Target, the Fe-S cluster protector protein from a Chloroflexota bacterium: MGGGVRSEGPAVSVCSPAASDMSSIVCVRCGRIAEPMSEPPTGGPLGRQVQASVCPDCWAEWREVSGRVIAHYGLNMGNPDHRHQLRELMKEFLNLASGHQDQAGQ

Starting binder, a 120-residue nanobody (VHH): QVQLQESGGGLVQAGGSLRLSCAASGSISSYNLVGWYRQAPGKQRELVAAIGGGGVTIYANSVKGRFTISRDNAANTVYLQMNSLKPEDTAVYYCNVFDPFKSSSDNSYWGQGTQVTVSS

The two are predicted to dock like this:
């Protein structure tokens, strides 16, 4: 149970902090319980959606994956079409399609 | 190891059409990106088109509106429909499977290529 005495008032506490925090999310990509990112990781409504739905580890993996996609195909992030295509790949990778919004068309 | 076999190349007159196929020996999962590159004599290999497992497509500007990439996951095959062909499209066309989940430089696989020749 814990060493030492805890006397922060009545024992209505979150007993063991082990399982989860009240602010936890269930990541839509990996299914694990995690703390959400402290800030939206990208701009706009999509960034808020990612913050609310995707754990930091899956976001970090997307950053790695997206870097490889950009390099492999020579994408130019100043090009709006390339940004759109990468955003759609992001939604597919992070499992943000369908129940949240699906622009891929099929 | 995924092995890729291109087919459908050949000689065609300008304005004509060809359909390229790329059949994979292993499963091309929803995470792999599959595409076509081409290399003309004396030129660098260049992207033509790519398609993700969910259908997101990428096209080079030089082929937009003339070429269409599509993917049949059940047949484990990717197609490139090439319409309104021009002599500038003459090249060896290579199928490429790319796995962006792999961090190593060994994250893509190439076919042997199929020759497309467009005569004027």
């Amino acid at each position: 149970m814990g060493g030492g005495v805890r006397s922060e008032g009545p024992a209505v506490s979150v007993c063991s902090p082990a399982a989860s925090d009240m602010s936890s999310i269930v990541c839509v990509r990996c299914g694990r319980i995690a703390e959400p990112m402290s800030e939206p990781p990208t701009g706009g409504p999509l960034g808020r959606q990612v913050q609310a739905s995707v754990c930091p580890d899956c976001w970090a993996e997307w950053r790695e994956v997206s870097g490889r996609v950009i390099a492999h195909y020579g994408l130019n992030m100043g090009n709006p079409d390339h940004r759109h295509q990468l955003r759609e790949l992001m939604k597919e990778f992070l499992n943000l399609a369908s129940g949240h919004q699906d622009q891929a068309g099929q | 190891q995924v092995q890729l076999q291109e087919s459908g190349g050949g000689l065609v007159q300008a304005g004509g059409s060809l359909r390229l196929s790329c059949a994979a020996s292993g499963s091309i999962s929803s995470y792999n990106l599959v595409g076509w590159y081409r290399q003309a004599p004396g030129k660098q290999r260049e992207l033509v088109a790519a398609i993700g497992g969910g259908g997101v497509t990428i096209y080079a500007n030089s082929v937009k509106g003339r070429f269409t990439i599509s993917r049949d996951n059940a047949a484990n095959t990717v197609y490139l429909q090439m319409n309104s062909l021009k002599p500038e499209d003459t090249a060896v066309y290579y199928c490429n499977v790319f796995d962006p989940f792999k961090s190593s430089s060994d994250n893509s696989y190439w076919g042997q290529g199929t020759q497309v020749t467009v005569s004027s």

The site is mostly helical. Target residues V65, V69, Y73, L89 and F93 form a hydrophobic patch, bordered by the polar R68, H72, Q85 and E92. The binder's CDR3 covers the stretch from V65 to Y73, its CDR2 lies along Q85 to E92, and its framework helps surround H72 and Y73. Numbering is sequential along each chain and follows no antibody scheme.

Nothing here is measured in a lab: both the structures and the verdict on each swap come from a predictive model.

## Trial 1: N96Y/F101Y

The CDR3 pair N96Y/F101Y scores far below the starting design. Binder N96 originally hydrogen-bonds to target H72, while binder F101 rests against target V65 and F93. Tyrosine may be too bulky at 96, or its hydroxyl may suit the hydrophobic surface poorly at 101. The model cannot place the variant reliably, so the cause stays open.

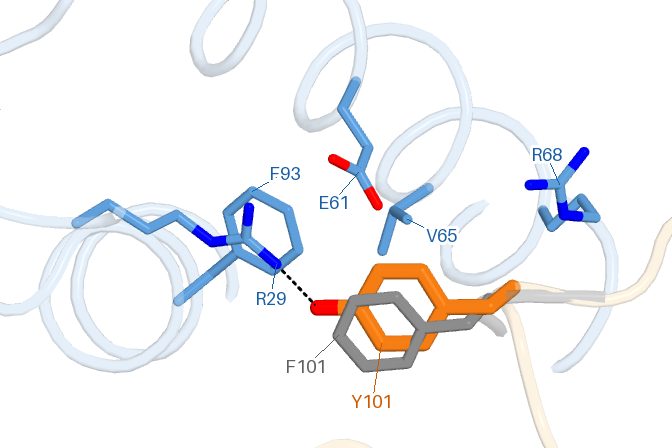
Binder swap F101Y, with the old side chain in gray, the new one in orange, and target residues including V65, R68 and F93 in blue. The close-ups each come from a single predicted structure, whose polar contacts are dashed; only those that persist from model to model count as bonds in the text.

## Trial 2: F101T/S108A

F101T/S108A, also in CDR3, is predicted to be beneficial and becomes the best design so far. The smaller T101 keeps the contact with target V65 but gives up F93, which binder Y31 now meets. Position 108 only grazes target H72, as serine or alanine. Making room for Y31 may explain the gain, though neither swap is tested alone.

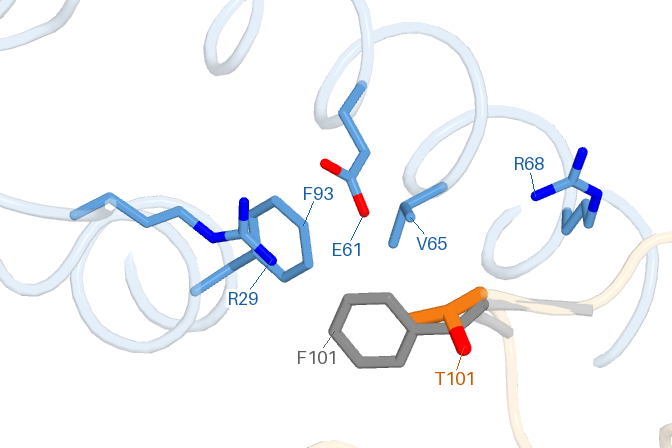
Binder swap F101T beside target V65, R68 and F93.

## Trial 3: F98I

With F98I, the design is far less likely to bind, by the model. Binder F98, in CDR3, lies against target R68, V69, H72 and Y73, and the variant has no dependable pose. Isoleucine is also hydrophobic, so the likely lesson concerns shape: a broad, flat ring can span neighboring helical turns that a shorter, branched chain cannot.

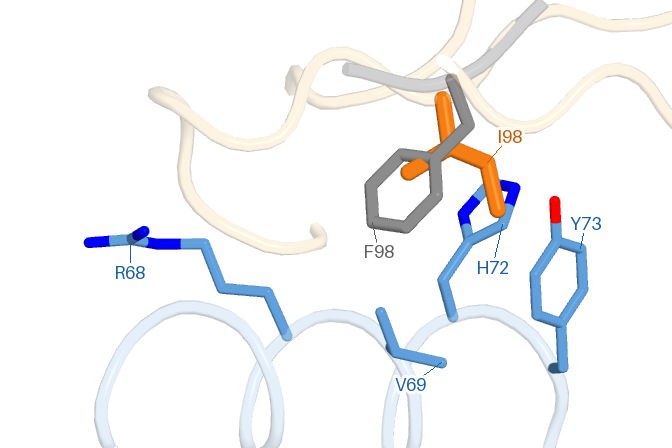
Binder swap F98I, laid onto the earlier design's pose, with target R68, V69, H72 and Y73.

## Trial 4: I58N/P100M

I58N/P100M gives a large predicted loss. Binder I58, in CDR2, sits against target Y73 and Q85. Binder P100, in CDR3, covers target V65 and V69 while its backbone hydrogen-bonds to R68. The swaps make one hydrophobic contact polar and replace a rigid ring with a flexible chain. Either could be costly, and the modelled complex is too uncertain to say which.

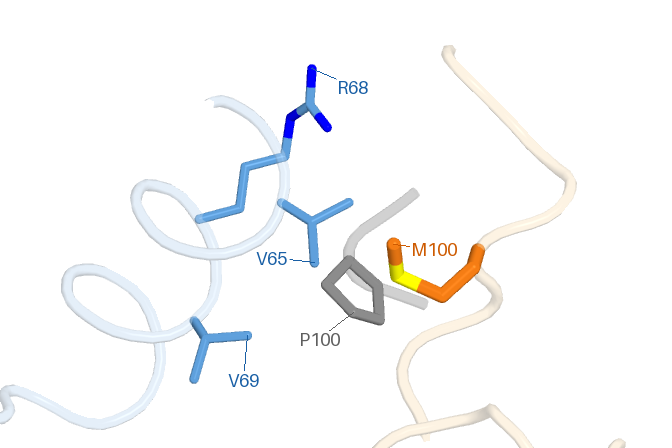
Binder swap P100M, superimposed on the earlier design's pose, with target V65, R68 and V69.

## Trial 5: Y59N/P100N

Y59N/P100N scores far below the best design so far. Binder Y59, in CDR2, only brushes target H82 and Q85, so suspicion falls on position 100, where a polar amide would face the target's two valines. Y59 could still matter to the nanobody's own fold, however, and no trustworthy pose emerges to settle the question.

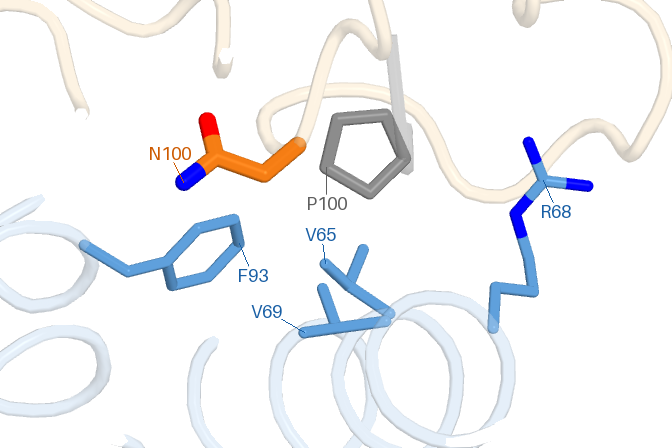
Binder swap P100N near target V65, R68, V69 and F93.

## Trial 6: Y31R/A50G

Y31R/A50G is predicted to be neutral and is not carried forward. In CDR1, R31 loses the tyrosine's contact with target F93 and finds no steady partner. In CDR2, removing the methyl group at 50 leaves little contact with target Y73.

Other contacts shift too. Binder L33 moves from target L89 to V69, and the backbone of binder G55 gains a hydrogen bond to target E92. Binder Y37 and F98 stop packing against target Y73 and V69, respectively. These gains and losses may roughly cancel.

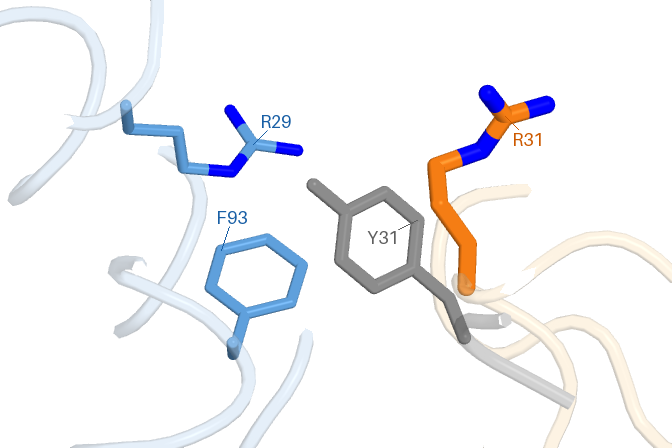
Binder swap Y31R with target R29 and F93.

## Trial 7: L33N

The single swap L33N is predicted to be strongly deleterious. Binder L33, in CDR1, bridges target Y73 and L89, and with asparagine there the model finds no convincing placement. The two side chains are similar in size, which points to polarity: burying an amide is expensive unless its surroundings replace the hydrogen bonds it makes with water.

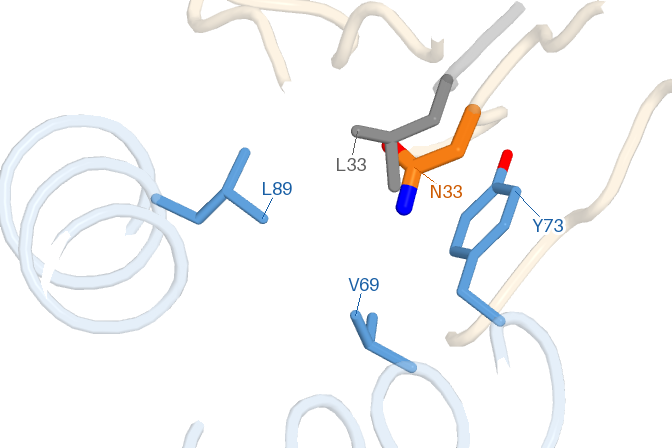
Binder swap L33N beside target V69, Y73 and L89.

## Trial 8: Y31F

Y31F makes the design far more likely to bind, by the model, and joins F101T/S108A in the best design so far. Where binder Y31 meets only target F93, F31 nestles among V65, L89, E92 and F93. Removing the hydroxyl probably lets the ring settle into the hydrophobic patch without burying a polar group.

Target Q85 also gains packing from binder V56 and a hydrogen bond from the backbone of binder T57, while binder T101 leaves target V65. A one-atom change can thus alter contacts across the modelled interface.

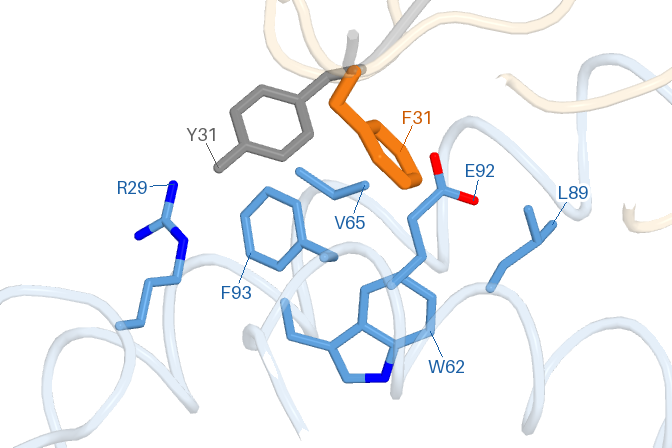
Binder swap Y31F among target W62, V65, L89, E92 and F93.

## Trial 9: P100L/S103I

The CDR3 pair P100L/S103I brings a large predicted loss. Binder S103 makes only glancing contact with target R68, whereas P100 engages target V65, V69 and R68. Leucine preserves hydrophobicity but lacks proline's constraint on the backbone, so the loop may lose its shape. With an uncertain pose and a second swap present, that remains a guess.

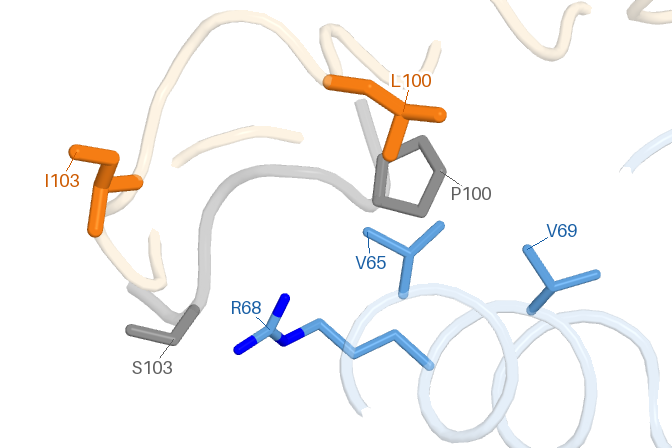
Binder swaps P100L/S103I, laid onto the earlier design's pose, with target V65, R68 and V69.

## Trial 10: G52S/G54R

G52S/G54R, in CDR2, scores above the best design so far, and both swaps are carried forward. Binder G52 has no steady target contact, but S52 hydrogen-bonds to target E92. Binder R54 retains the glycine's backbone hydrogen bond to E92, packs against that residue, and adds a hydrogen bond to the backbone of target L96, in a loop.

Both new side chains can donate hydrogen bonds, which plausibly suits an edge offering a carboxylate and accessible backbone. Their separate shares of the gain are unknown.

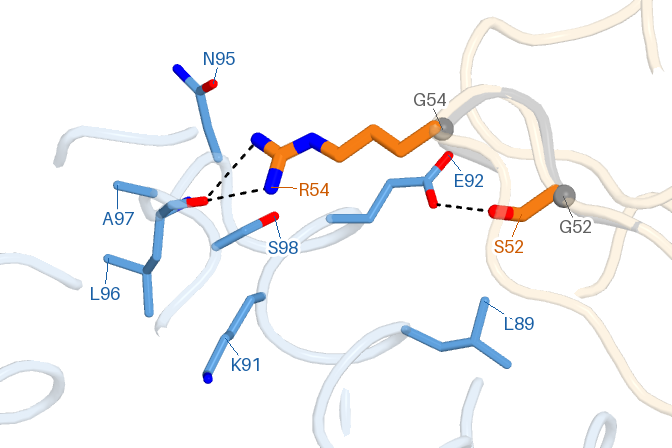
Binder swaps G52S/G54R with target residues including L89, E92, N95 and L96.

## Trial 11: L33D/S52I

With L33D/S52I, the model finds binding far less likely. Binder D33 still touches target Y73 but loses L89, and it brings a charge to a hydrophobic surface. Binder I52 trades the hydrogen bond to target E92 for packing against V69, Y73 and L89. Meanwhile, binder F31 loses target V65, L89 and E92. The isoleucine's new contacts apparently cannot make up for what the pair disrupts.

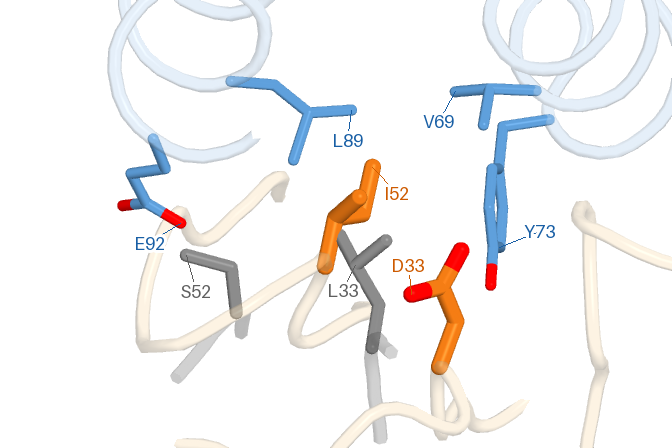
Binder swaps L33D/S52I with target V69, Y73, L89 and E92.

## Trial 12: S52E/N107Y

S52E/N107Y is predicted to be strongly deleterious. Binder E52 lies against target L89 and E92, putting two negative charges close together where serine offers a hydrogen bond. In CDR3, Y107 loses the asparagine's faint contact with target R68.

Binder F31 also loses target V65 and L89, and binder G53 loses its backbone hydrogen bond to E92. New contacts elsewhere, including a salt bridge from binder R54 to target E92, do not rescue the design. Charge repulsion is a likely cause, although S52E is not isolated.

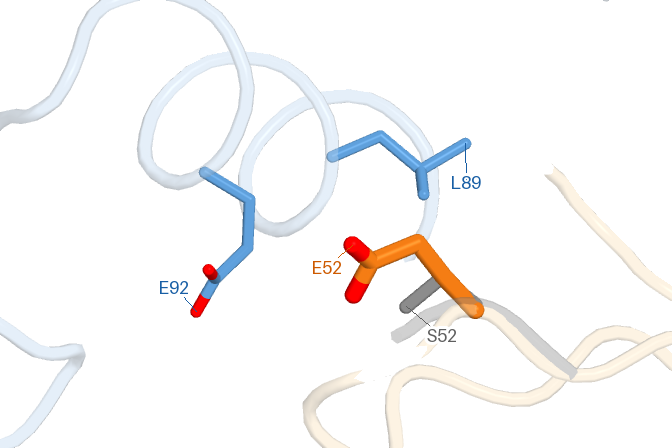
Binder swap S52E beside target L89 and E92.

## Trial 13: P100R

P100R alone scores far below the best design so far. Binder R100 keeps the backbone hydrogen bond to target R68 and the contact with V65, but no longer covers V69. Binder F31 also loses target V65. A long, charged side chain seems a poor substitute for a compact ring over two valines, and here the loss can be assigned to position 100 itself.

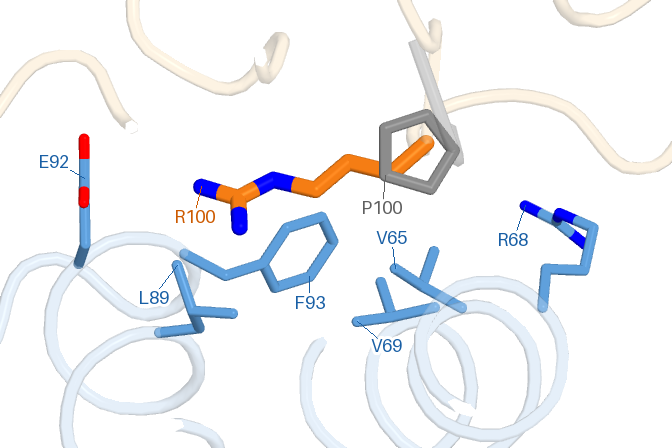
Binder swap P100R with target residues including V65, R68 and V69.

## Trial 14: F31M

F31M gives a predicted loss. Binder M31 holds on to target F93 but lets go of V65, L89 and E92. Methionine is hydrophobic, yet its slender, flexible chain probably fills this space less well than a phenyl ring. Tyrosine also reaches only F93, which suggests that the position favors a side chain that is both aromatic and nonpolar.

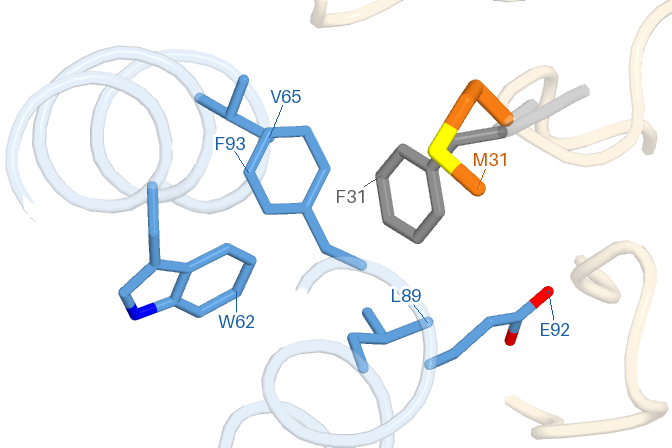
Binder swap F31M among target W62, V65, L89, E92 and F93.

## Trial 15: L33Y/S103D

The L33Y/S103D variant is far less likely to bind, by the model. Binder Y33 keeps target L89 but exchanges Y73 for V69, and binder D103 forms no steady contact, even with the oppositely charged target R68. Binder I58 gains target Q85, while binder F31 loses target V65, L89 and E92. The larger ring at 33 may crowd F31 out of place, though S103D could contribute.

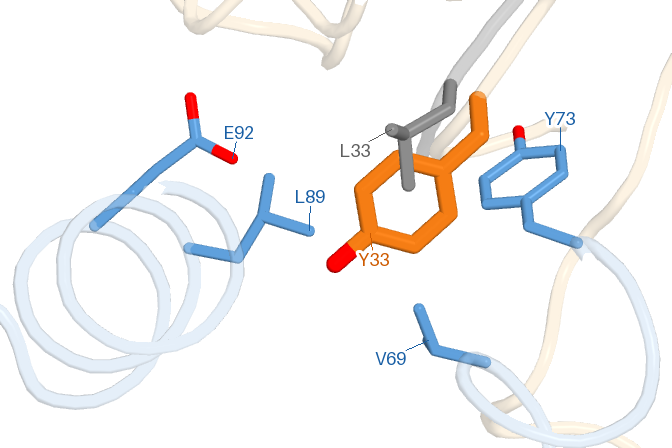
Binder swap L33Y beside target V69, Y73, L89 and E92.

## Trial 16: P100I

P100I scores below the best design so far. Binder I100 reproduces proline's contacts with target V65, V69 and R68, so its own contacts do not explain the loss. The differences lie nearby: binder F31 loses target V65, and binder F98 loses target V69. Proline may hold CDR3 in a shape that lets both aromatic rings fit.

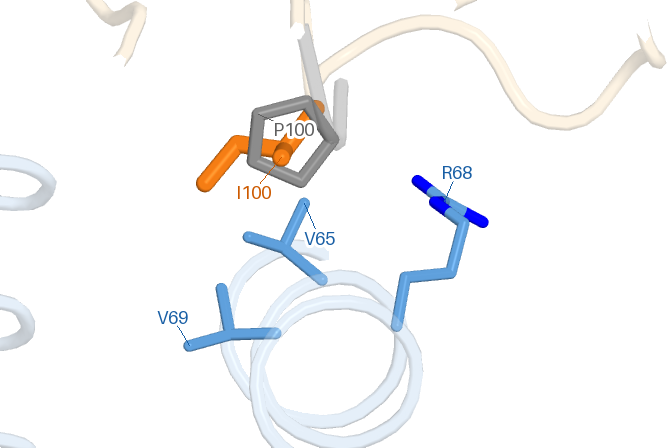
Binder swap P100I with target V65, R68 and V69.

## The resulting design

The overall best design comes from trial 10. It carries Y31F/G52S/G54R/F101T/S108A, scores far above the start, and has a confidently predicted interface.

Its sequence: QVQLQESGGGLVQAGGSLRLSCAASGSISSFNLVGWYRQAPGKQRELVAAISGRGVTIYANSVKGRFTISRDNAANTVYLQMNSLKPEDTAVYYCNVFDPTKSSSDNAYWGQGTQVTVSS

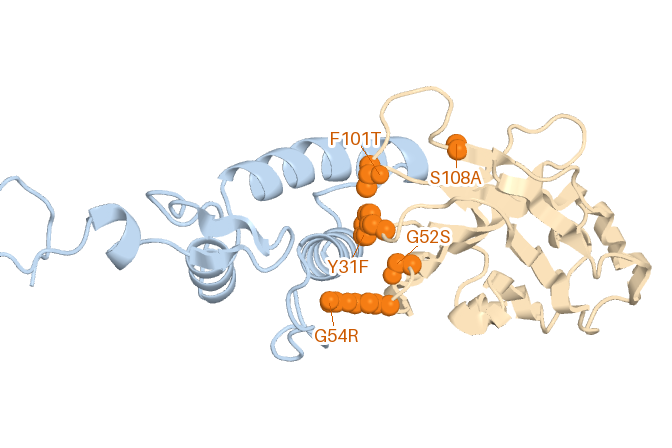
The whole final complex, with the target in pale blue, the binder in pale orange, and the side chains that differ from the start as orange spheres.

## What this target wants

The predictions favor closely fitted nonpolar side chains over the target's hydrophobic patch. Single swaps support phenylalanine at binder positions 31 and 98, leucine at 33 and proline at 100. Near target E92 and L96, they favor the hydrogen-bond donors S52 and R54, introduced as a pair. The smaller T101 and A108 are likewise favored together.

Other binder residues complete the modelled interface, though none is tested alone. Y37, L47, A50 and I58 surround target Y73, and Y37 and N96 hydrogen-bond to target H72. Binder V56 and T57 engage target Q85, and binder K64 forms a salt bridge with target D81.

The predictions argue against replacing binder P100 or giving up the rings at 31 and 98, even for other hydrophobic residues, and against a polar residue at 33. Paired swaps also caution against charge or extra bulk at 33, and against an acidic or bulky hydrophobic side chain at 52. Several losing variants make new contacts while loosening those of binder F31, so the predictions favor additions that leave this ring seated.